The target, a cupin domain-containing protein from Longimicrobium sp.: MKRLSADPPAARAERPSTAVLHDEANVRVIAFHLLPGQQVPPHHSAGTVLVHVVSGTGTLRGDGAEETLGPGESAVYAPGETHSIQCGEGGPLHFLAIISPRPG

The starting binder, a 124-residue nanobody: QVQLVESGGGLVQAGGSLRLSCAASRRTDGIDMMAWFRQAPGKEREFVAKILWRNGDTTYGDSVKGRFTISRDKGKNTVYLQMDSLKPEDTAVYYCAAIVLPLSPGQLVEKYYWGQGTQVTVSS

Co-folded model of the target and the binder:
């Protein structure tokens, strides 16, 4: 059993900040810290992607869907689904991305 | 970009030890992981050890588990490989790698930055 901390990486003004918390063939866990005005732009993964919001509010977009998520809420992206995550205007967004299997 | 310089390779007798170093020429705040790989003549490049830059978590290849230890000094932008109980089978060129995960769309592929390699030769 391995304990993971969801503490956010230090924010960056020029782009979303990230930190890899766990990395193995079956799963990768990345912490994201976005400031208002930042986004993770549209992209896709060959695997399933779970996004779990730790704090703040984000607008998550998938194929044909858009959801606003807050703390404790999650969204799951299917393999190959294009997705984006936009930080809300009310303050920083901190979320985990859990990707299975690991990309690459 | 990131430039990596390995050092510490050499000739050692079986059962001996060596410590490899890999210094990054630039900041490590954009690097997600660092790793060591090795390649013996006529063989495929083999994973040796990996360290997550933020939290220091380590992963080892089966052939080196218990004998090799990867570590980092974030202040010096340097990763190390302590190699103990060396065997002739450990003879190879050892490569340092810095691994950066892209944030952009379609990011399914890690970006690797490679050092030039350092020769390790273990004599019987």

The site combined target strands, carrying Thr18 to Asp23, Arg28, Ile30 and Phe32, with loops that included Lys2, Arg12, Pro41 to His44 and Arg102 to Gly104. Residues are numbered sequentially along each chain, without an antibody numbering scheme. All structures and outcomes were computed, and none was confirmed by experiment. Each trial made two swaps in the parent, the best binder up to that point, which was replaced only when a variant outperformed it.

With Lys50 to Leu in CDR2 and Gly106 to Leu in CDR3, predicted affinity fell sharply. Lys50 had formed a salt bridge with target Asp23, while Gly106 had grazed target His43 and His44. The variant could not be placed reliably, so the missing charge, the added bulk or both may have been responsible.

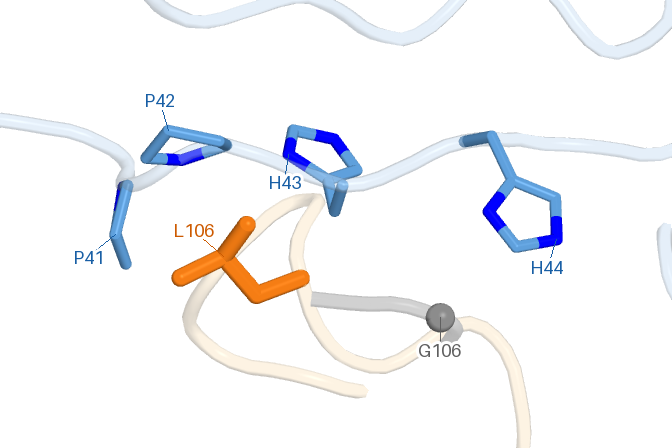
Gly106 to Leu, overlaid on the parent's pose near target Pro41 to His44, with the old residue gray, the new one orange and target residues blue. These views use one predicted model apiece and draw its polar contacts as dashes; only those that persist from model to model count as bonds in the text.

Carrying Leu52 to Lys in CDR2 and Pro105 to Phe in CDR3, the modelled complex appeared far less stable than the parent's. Leu52 had rested against target Val20, Leu21 and His22, and Pro105 had brushed target Pro41 to His43. No dependable pose emerged. Plausibly, the charge suited that largely nonpolar patch poorly, or CDR3 missed proline's rigidity.

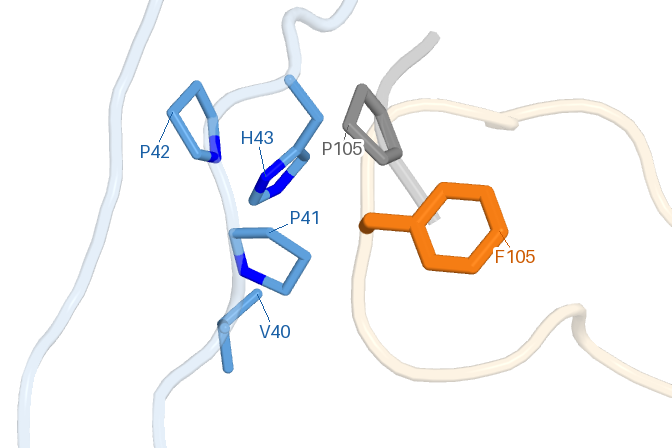
Pro105 to Phe, overlaid on the parent's pose near target Val40 to His43.

Relative to the parent, Asp32 to Ile in CDR1 and Asp57 to Trp in CDR2 made a much poorer predicted binder. Asp32 had lain against target Val20, and Asp57 had paired with target Lys2. Tryptophan cannot form that salt bridge, but with the pose uncertain, neither swap could be singled out.

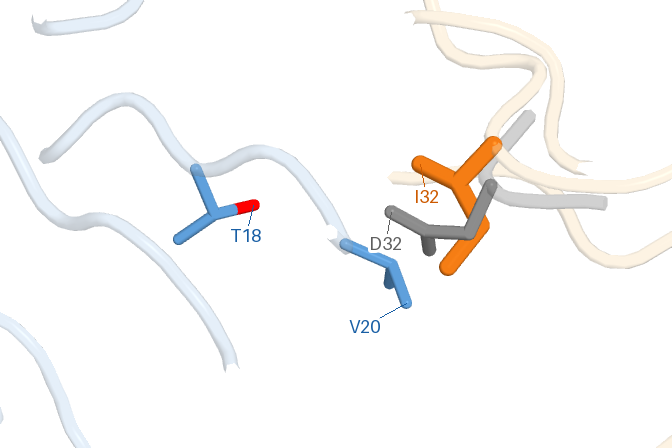
Asp32 to Ile, overlaid on the parent's pose near target Thr18 and Val20.

With Leu101 to Pro and Leu103 to Pro in CDR3, the computed association deteriorated severely. Leu101 had covered target Val20 and Arg28, and Leu103 had reached target Pro16, Phe32 and Val40. Proline has less reach and restricts the backbone, which may explain why no convincing arrangement was found.

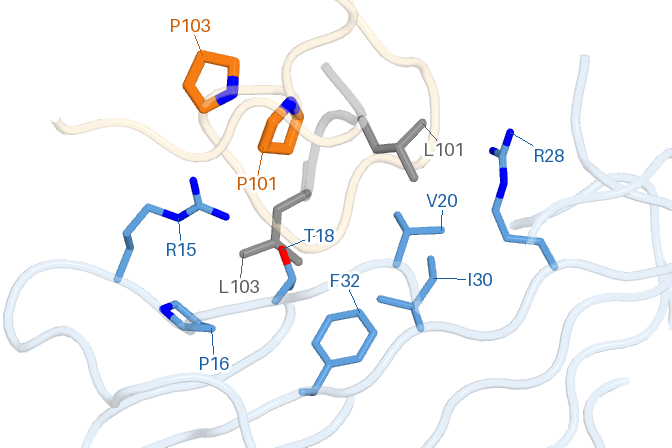
Leu101 to Pro and Leu103 to Pro, overlaid on the parent's pose near target Pro16, Val20, Arg28 and Phe32.

With Asp32 to Asn and Arg54 to Gln in CDR2, predicted affinity rose. Asn32 kept the contact with target Val20 and added a hydrogen bond to target Thr18, perhaps because an amide can donate as well as accept. Gln54 stayed against target Ala19 but gave up arginine's bond to the backbone of target Asp7. In CDR3, Leu103 gained target Thr18 and Gln107 gained target His44, while Leu101 lost its contacts. This variant became the parent.

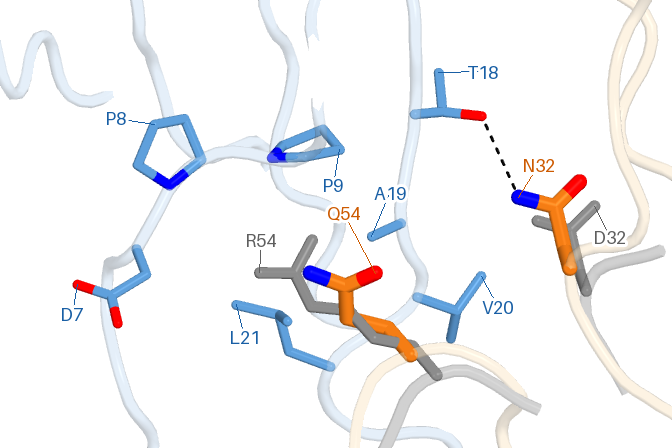
Arg54 to Gln and Asp32 to Asn near target Asp7, Thr18, Ala19 and Val20.

Carrying Asn32 to Asp and Gly106 to Ser, the modelled complex appeared less stable. The restored aspartate still met target Val20 but made no hydrogen bond to target Thr18. Gly106 had bonded backbone to backbone with target Pro42 and His44, whereas serine held no lasting contact. Binder Leu103 also left target Phe32, so several losses could have contributed.

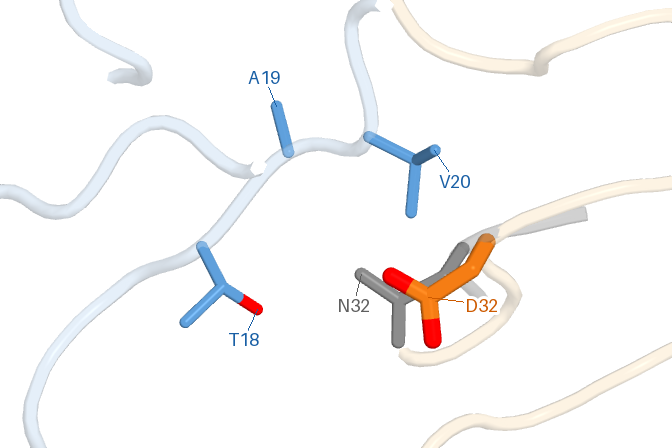
Asn32 to Asp near target Thr18, Ala19 and Val20.

Leu108 to Met and Glu110 to Asp, both in CDR3, gave a better predicted binder than the parent. Leu108 had skimmed target His44, and methionine extended that light contact to target Pro103 and Gly104. The shorter Asp110 kept the salt bridge to target Arg28 without glutamate's proximity to target Asp23, possibly easing repulsion. Binder Met33 and Leu101 also settled against target Val20. Both swaps were carried forward.

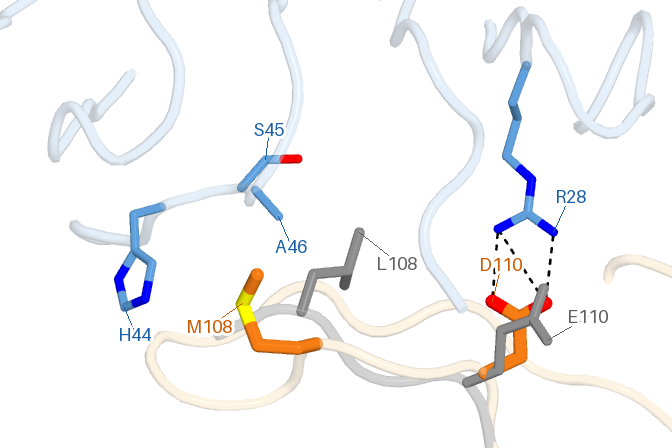
Leu108 to Met and Glu110 to Asp near target Arg28 and His44 to Ala46.

With Gly30 to Gln in CDR1 and Leu52 to Ile, the computed association seemed to hold. Gly30 had only grazed target Arg12, whereas glutamine leaned on it and hydrogen-bonded to target Ser17 and Thr18. Ile52 retained target Val20 and His22 but lost target Leu21. Gains and losses may have cancelled, and the parent stayed.

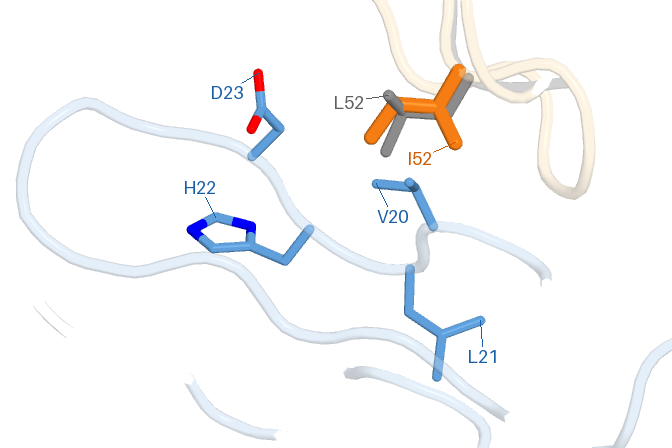
Leu52 to Ile near target Val20 to Asp23.

With Asp57 to Glu and Leu101 to Arg, predicted affinity dropped steeply. Glu57 preserved the salt bridge to target Lys2 and added a hydrogen bond to target His22. Arg101, however, held none of leucine's contacts with target Val20, Arg28 and Ile30, and binder Asn32 lost its bond to the backbone of target Thr18. A positive charge on a greasy patch beside another arginine seemed the likelier cause.

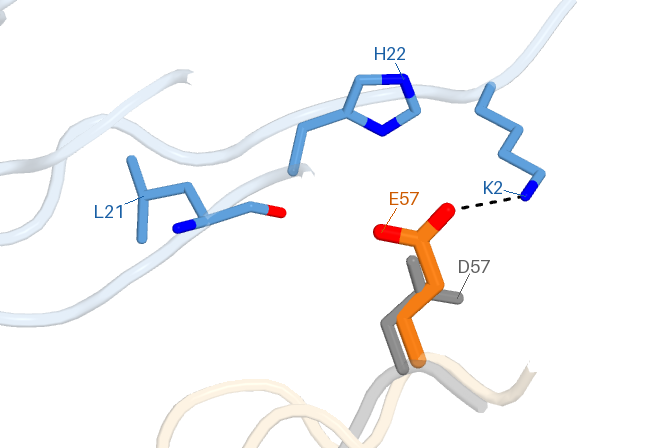
Asp57 to Glu near target Lys2, Leu21 and His22.

Carrying Gly30 to Glu and Asp110 to Asn, the modelled complex appeared about as stable as the parent's. Glu30 gained a salt bridge to target Arg12 and hydrogen bonds to target Thr18, while Asn110 traded the salt bridge with target Arg28 for a hydrogen bond. A neutral polar partner for that arginine thus seemed tolerable, at least alongside Glu30. Neither swap was kept.

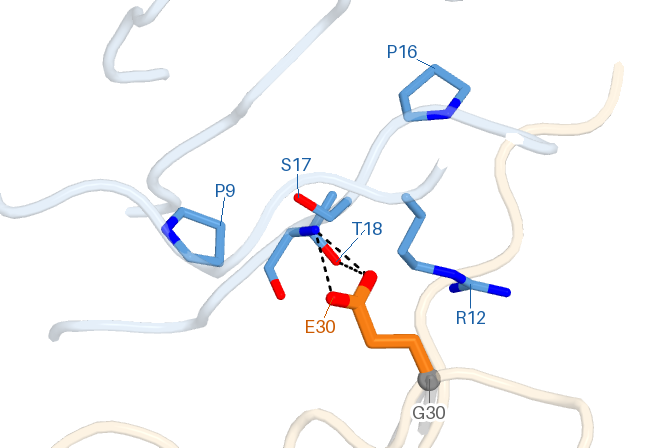
Gly30 to Glu near target Arg12, Ser17 and Thr18.

Compared with the parent, Leu52 to Phe and Asp110 to Ile produced a far poorer predicted binder. The variant had no trustworthy pose. An aromatic ring may have been too large for leucine's place against target Val20 to His22, and isoleucine could offer target Arg28 neither a charge nor a side-chain hydrogen bond.

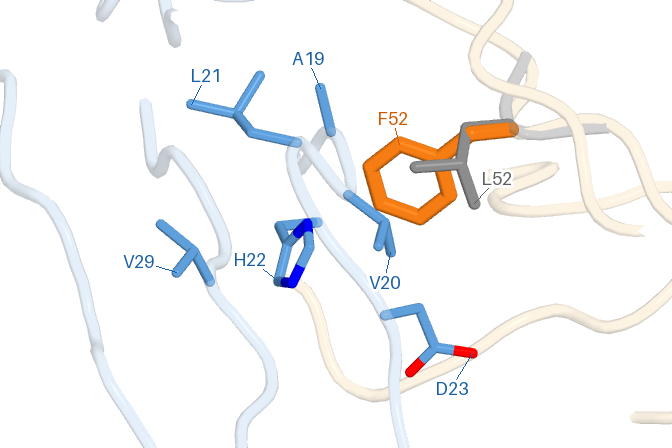
Leu52 to Phe, overlaid on the parent's pose near target Val20 to Asp23.

With Asn55 to Leu in CDR2 and Leu103 to Met, the computed association seemed to deteriorate. Leu55 touched target Leu21 but could not reproduce asparagine's hydrogen bond to its backbone. Met103 kept target Phe32 while losing target Arg15 and Thr18. Binder Leu52 and Asn32 also shed contacts, suggesting a looser grip along the strand.

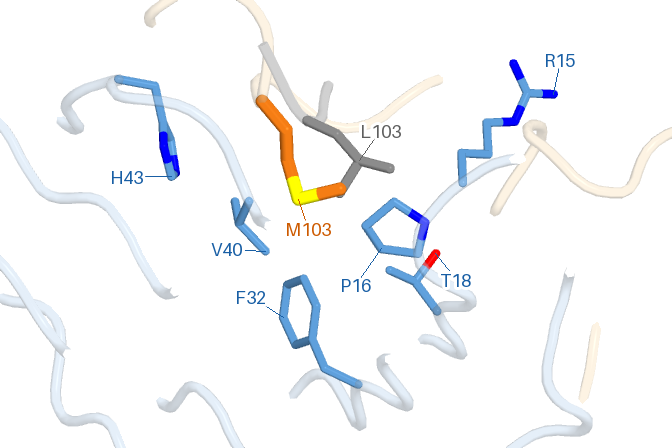
Leu103 to Met near target Arg15, Thr18 and Phe32.

With Met33 to Lys in CDR1 and Leu101 to Thr, predicted affinity fell a long way. Met33 had rested on target Val20 and Asp23. Lysine made a salt bridge with that aspartate, but left the valine and came close to the like charge of target Arg28. The smaller Thr101 only brushed target Val20 and Arg28. The new ion pair apparently could not repay the lost nonpolar packing.

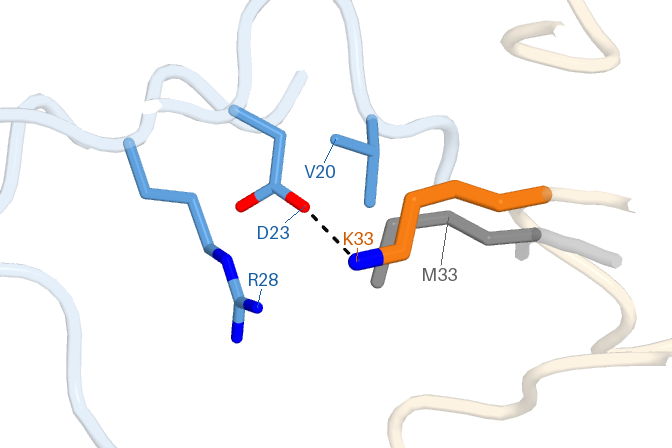
Met33 to Lys near target Val20, Asp23 and Arg28.

Carrying Gly30 to Val and Asn32 to Leu, the modelled complex appeared less stable than the parent's. Val30 met target Arg15 and Thr18, and Leu32 lay against target Thr18 and Val20 without asparagine's hydrogen bonds. The pose shifted, giving CDR3 new contacts while binder Leu52 and Asn55 both lost target Leu21. Those hydrogen bonds may have helped keep the binder aligned with the strand.

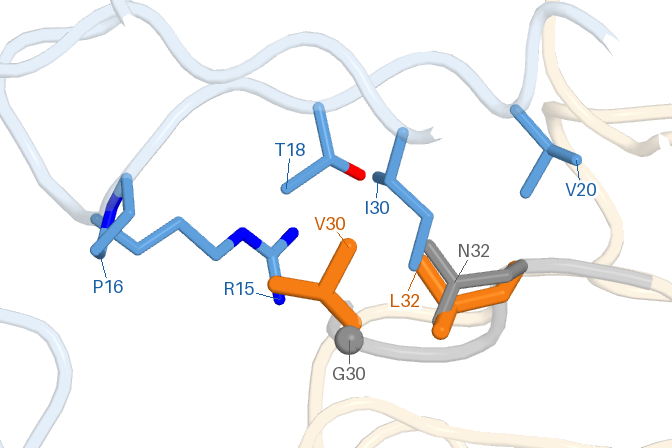
Asn32 to Leu and Gly30 to Val, with the old binder overlaid on the new pose, near target Arg15, Thr18 and Val20.

Relative to the parent, Pro102 to Asp and Gln107 to Arg in CDR3 made a better predicted binder. Neither old residue had a persistent target contact in this parent. Asp102 had none either, and Arg107 only grazed target His44 and Gly104, so the contacts did not explain the gain. This variant became the parent.

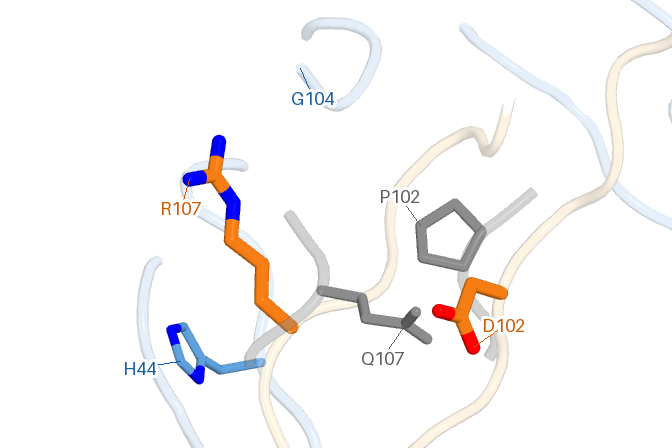
Gln107 to Arg and Pro102 to Asp, with target His44 and Gly104.

With Leu52 to Ser and Asp110 to Gly, the computed association deteriorated greatly. These swaps removed both the nonpolar bulk against target Val20 to His22 and the acid paired with target Arg28. No reliable pose remained, and their separate costs could not be told apart.

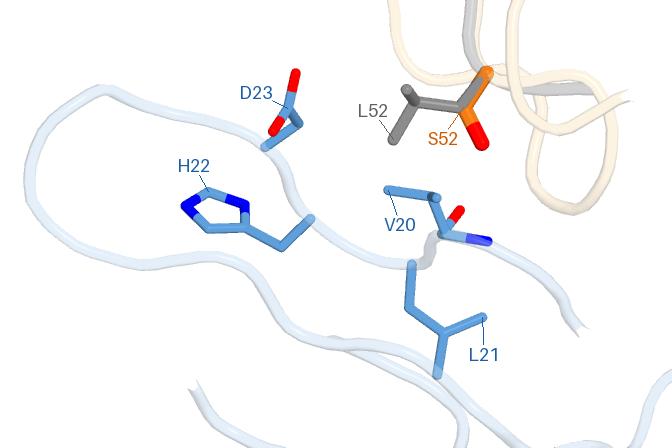
Leu52 to Ser, overlaid on the parent's pose near target Val20 to Asp23.

With Gln54 to Phe and Gly106 to Ser, predicted affinity stayed roughly where it was. Phenylalanine spread from glutamine's contact with target Ala19 onto target Pro8, Pro9 and Leu21, a nonpolar surface suited to a ring. Ser106 kept the backbone bond to target Pro42 but lost the one to target His44. The effects may have offset each other, and the parent was retained.

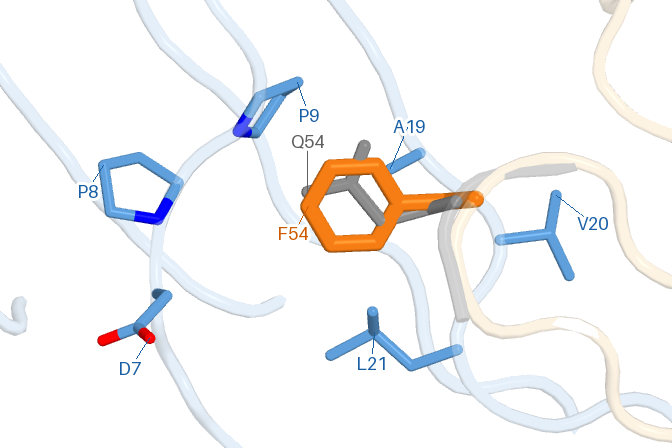
Gln54 to Phe near target Pro8, Pro9, Ala19 and Leu21.

Carrying Asp57 to Ser and Asp110 to Lys, the modelled complex appeared less stable. Two salt bridges disappeared together: Ser57 made only faint contact with target Lys2, and Lys110 put a positive charge beside target Arg28. A few contacts gained elsewhere apparently did not compensate.

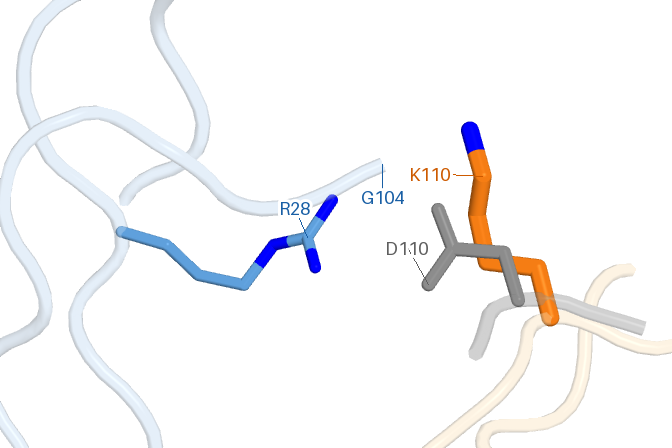
Asp110 to Lys near target Arg28 and Gly104.

Against the parent, Asn32 to His and Leu52 to Glu yielded a much poorer predicted binder. His32 stayed on target Val20 but made no hydrogen bonds to target Thr18. Glu52 merely skimmed target Lys2 and Val20, abandoning target Leu21 and His22, and binder Leu101 also came off target Val20. A carboxylate probably suited leucine's nonpolar seat poorly.

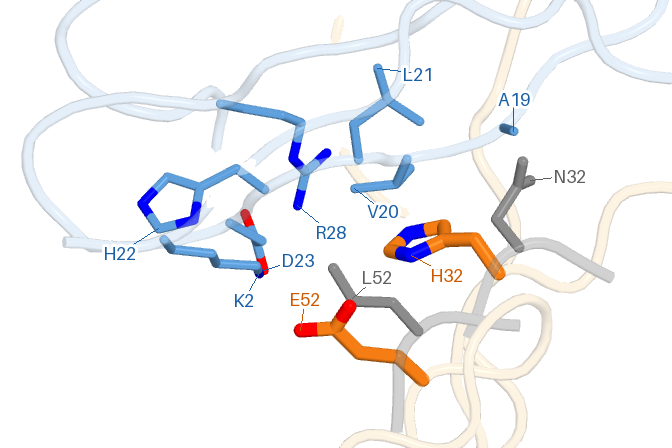
Leu52 to Glu and Asn32 to His near target Val20, Leu21 and His22.

The best design overall combined Asp32 to Asn, Arg54 to Gln, Pro102 to Asp, Gln107 to Arg, Leu108 to Met and Glu110 to Asp. It was predicted to bind far better than the start, with a confidently modelled interface.

Its sequence: QVQLVESGGGLVQAGGSLRLSCAASRRTDGINMMAWFRQAPGKEREFVAKILWQNGDTTYGDSVKGRFTISRDKGKNTVYLQMDSLKPEDTAVYYCAAIVLDLSPGRMVDKYYWGQGTQVTVSS

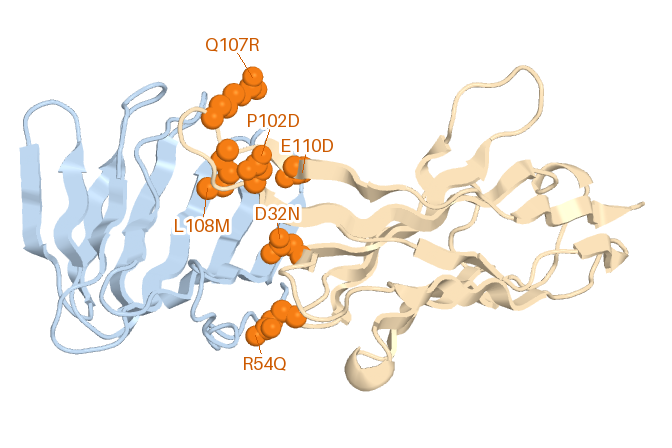
The whole final complex, with the target pale blue, the binder pale orange and side chains differing from the start as orange spheres.

Because swaps came in pairs, preferences at single positions remained inferences. The predictions favored a nonpolar core of binder Met33, Leu52 and Leu101 around target Val20, with binder Leu103 against target Thr18 and Phe32. Polar contacts framed it: binder Asn32 bonded to target Thr18, binder Asn55 to the backbone of target Leu21, and the backbone of binder Gly106 to target Pro42 and His44. Complementary charges completed the interface, with binder Lys50 facing target Asp23, binder Asp57 facing target Lys2, and binder Asp110 facing target Arg28. Binder positions 30 and 54 seemed more permissive, although extra contacts there brought no net gain in the pairs tried.

The predictions favored keeping leucine, or possibly isoleucine, at binder position 52 and avoiding charged, small or aromatic residues there. They also argued against proline, arginine or threonine at binder position 101, against replacing the amides at 32 and 55, and against a nonpolar residue, glycine or a positive charge at 110.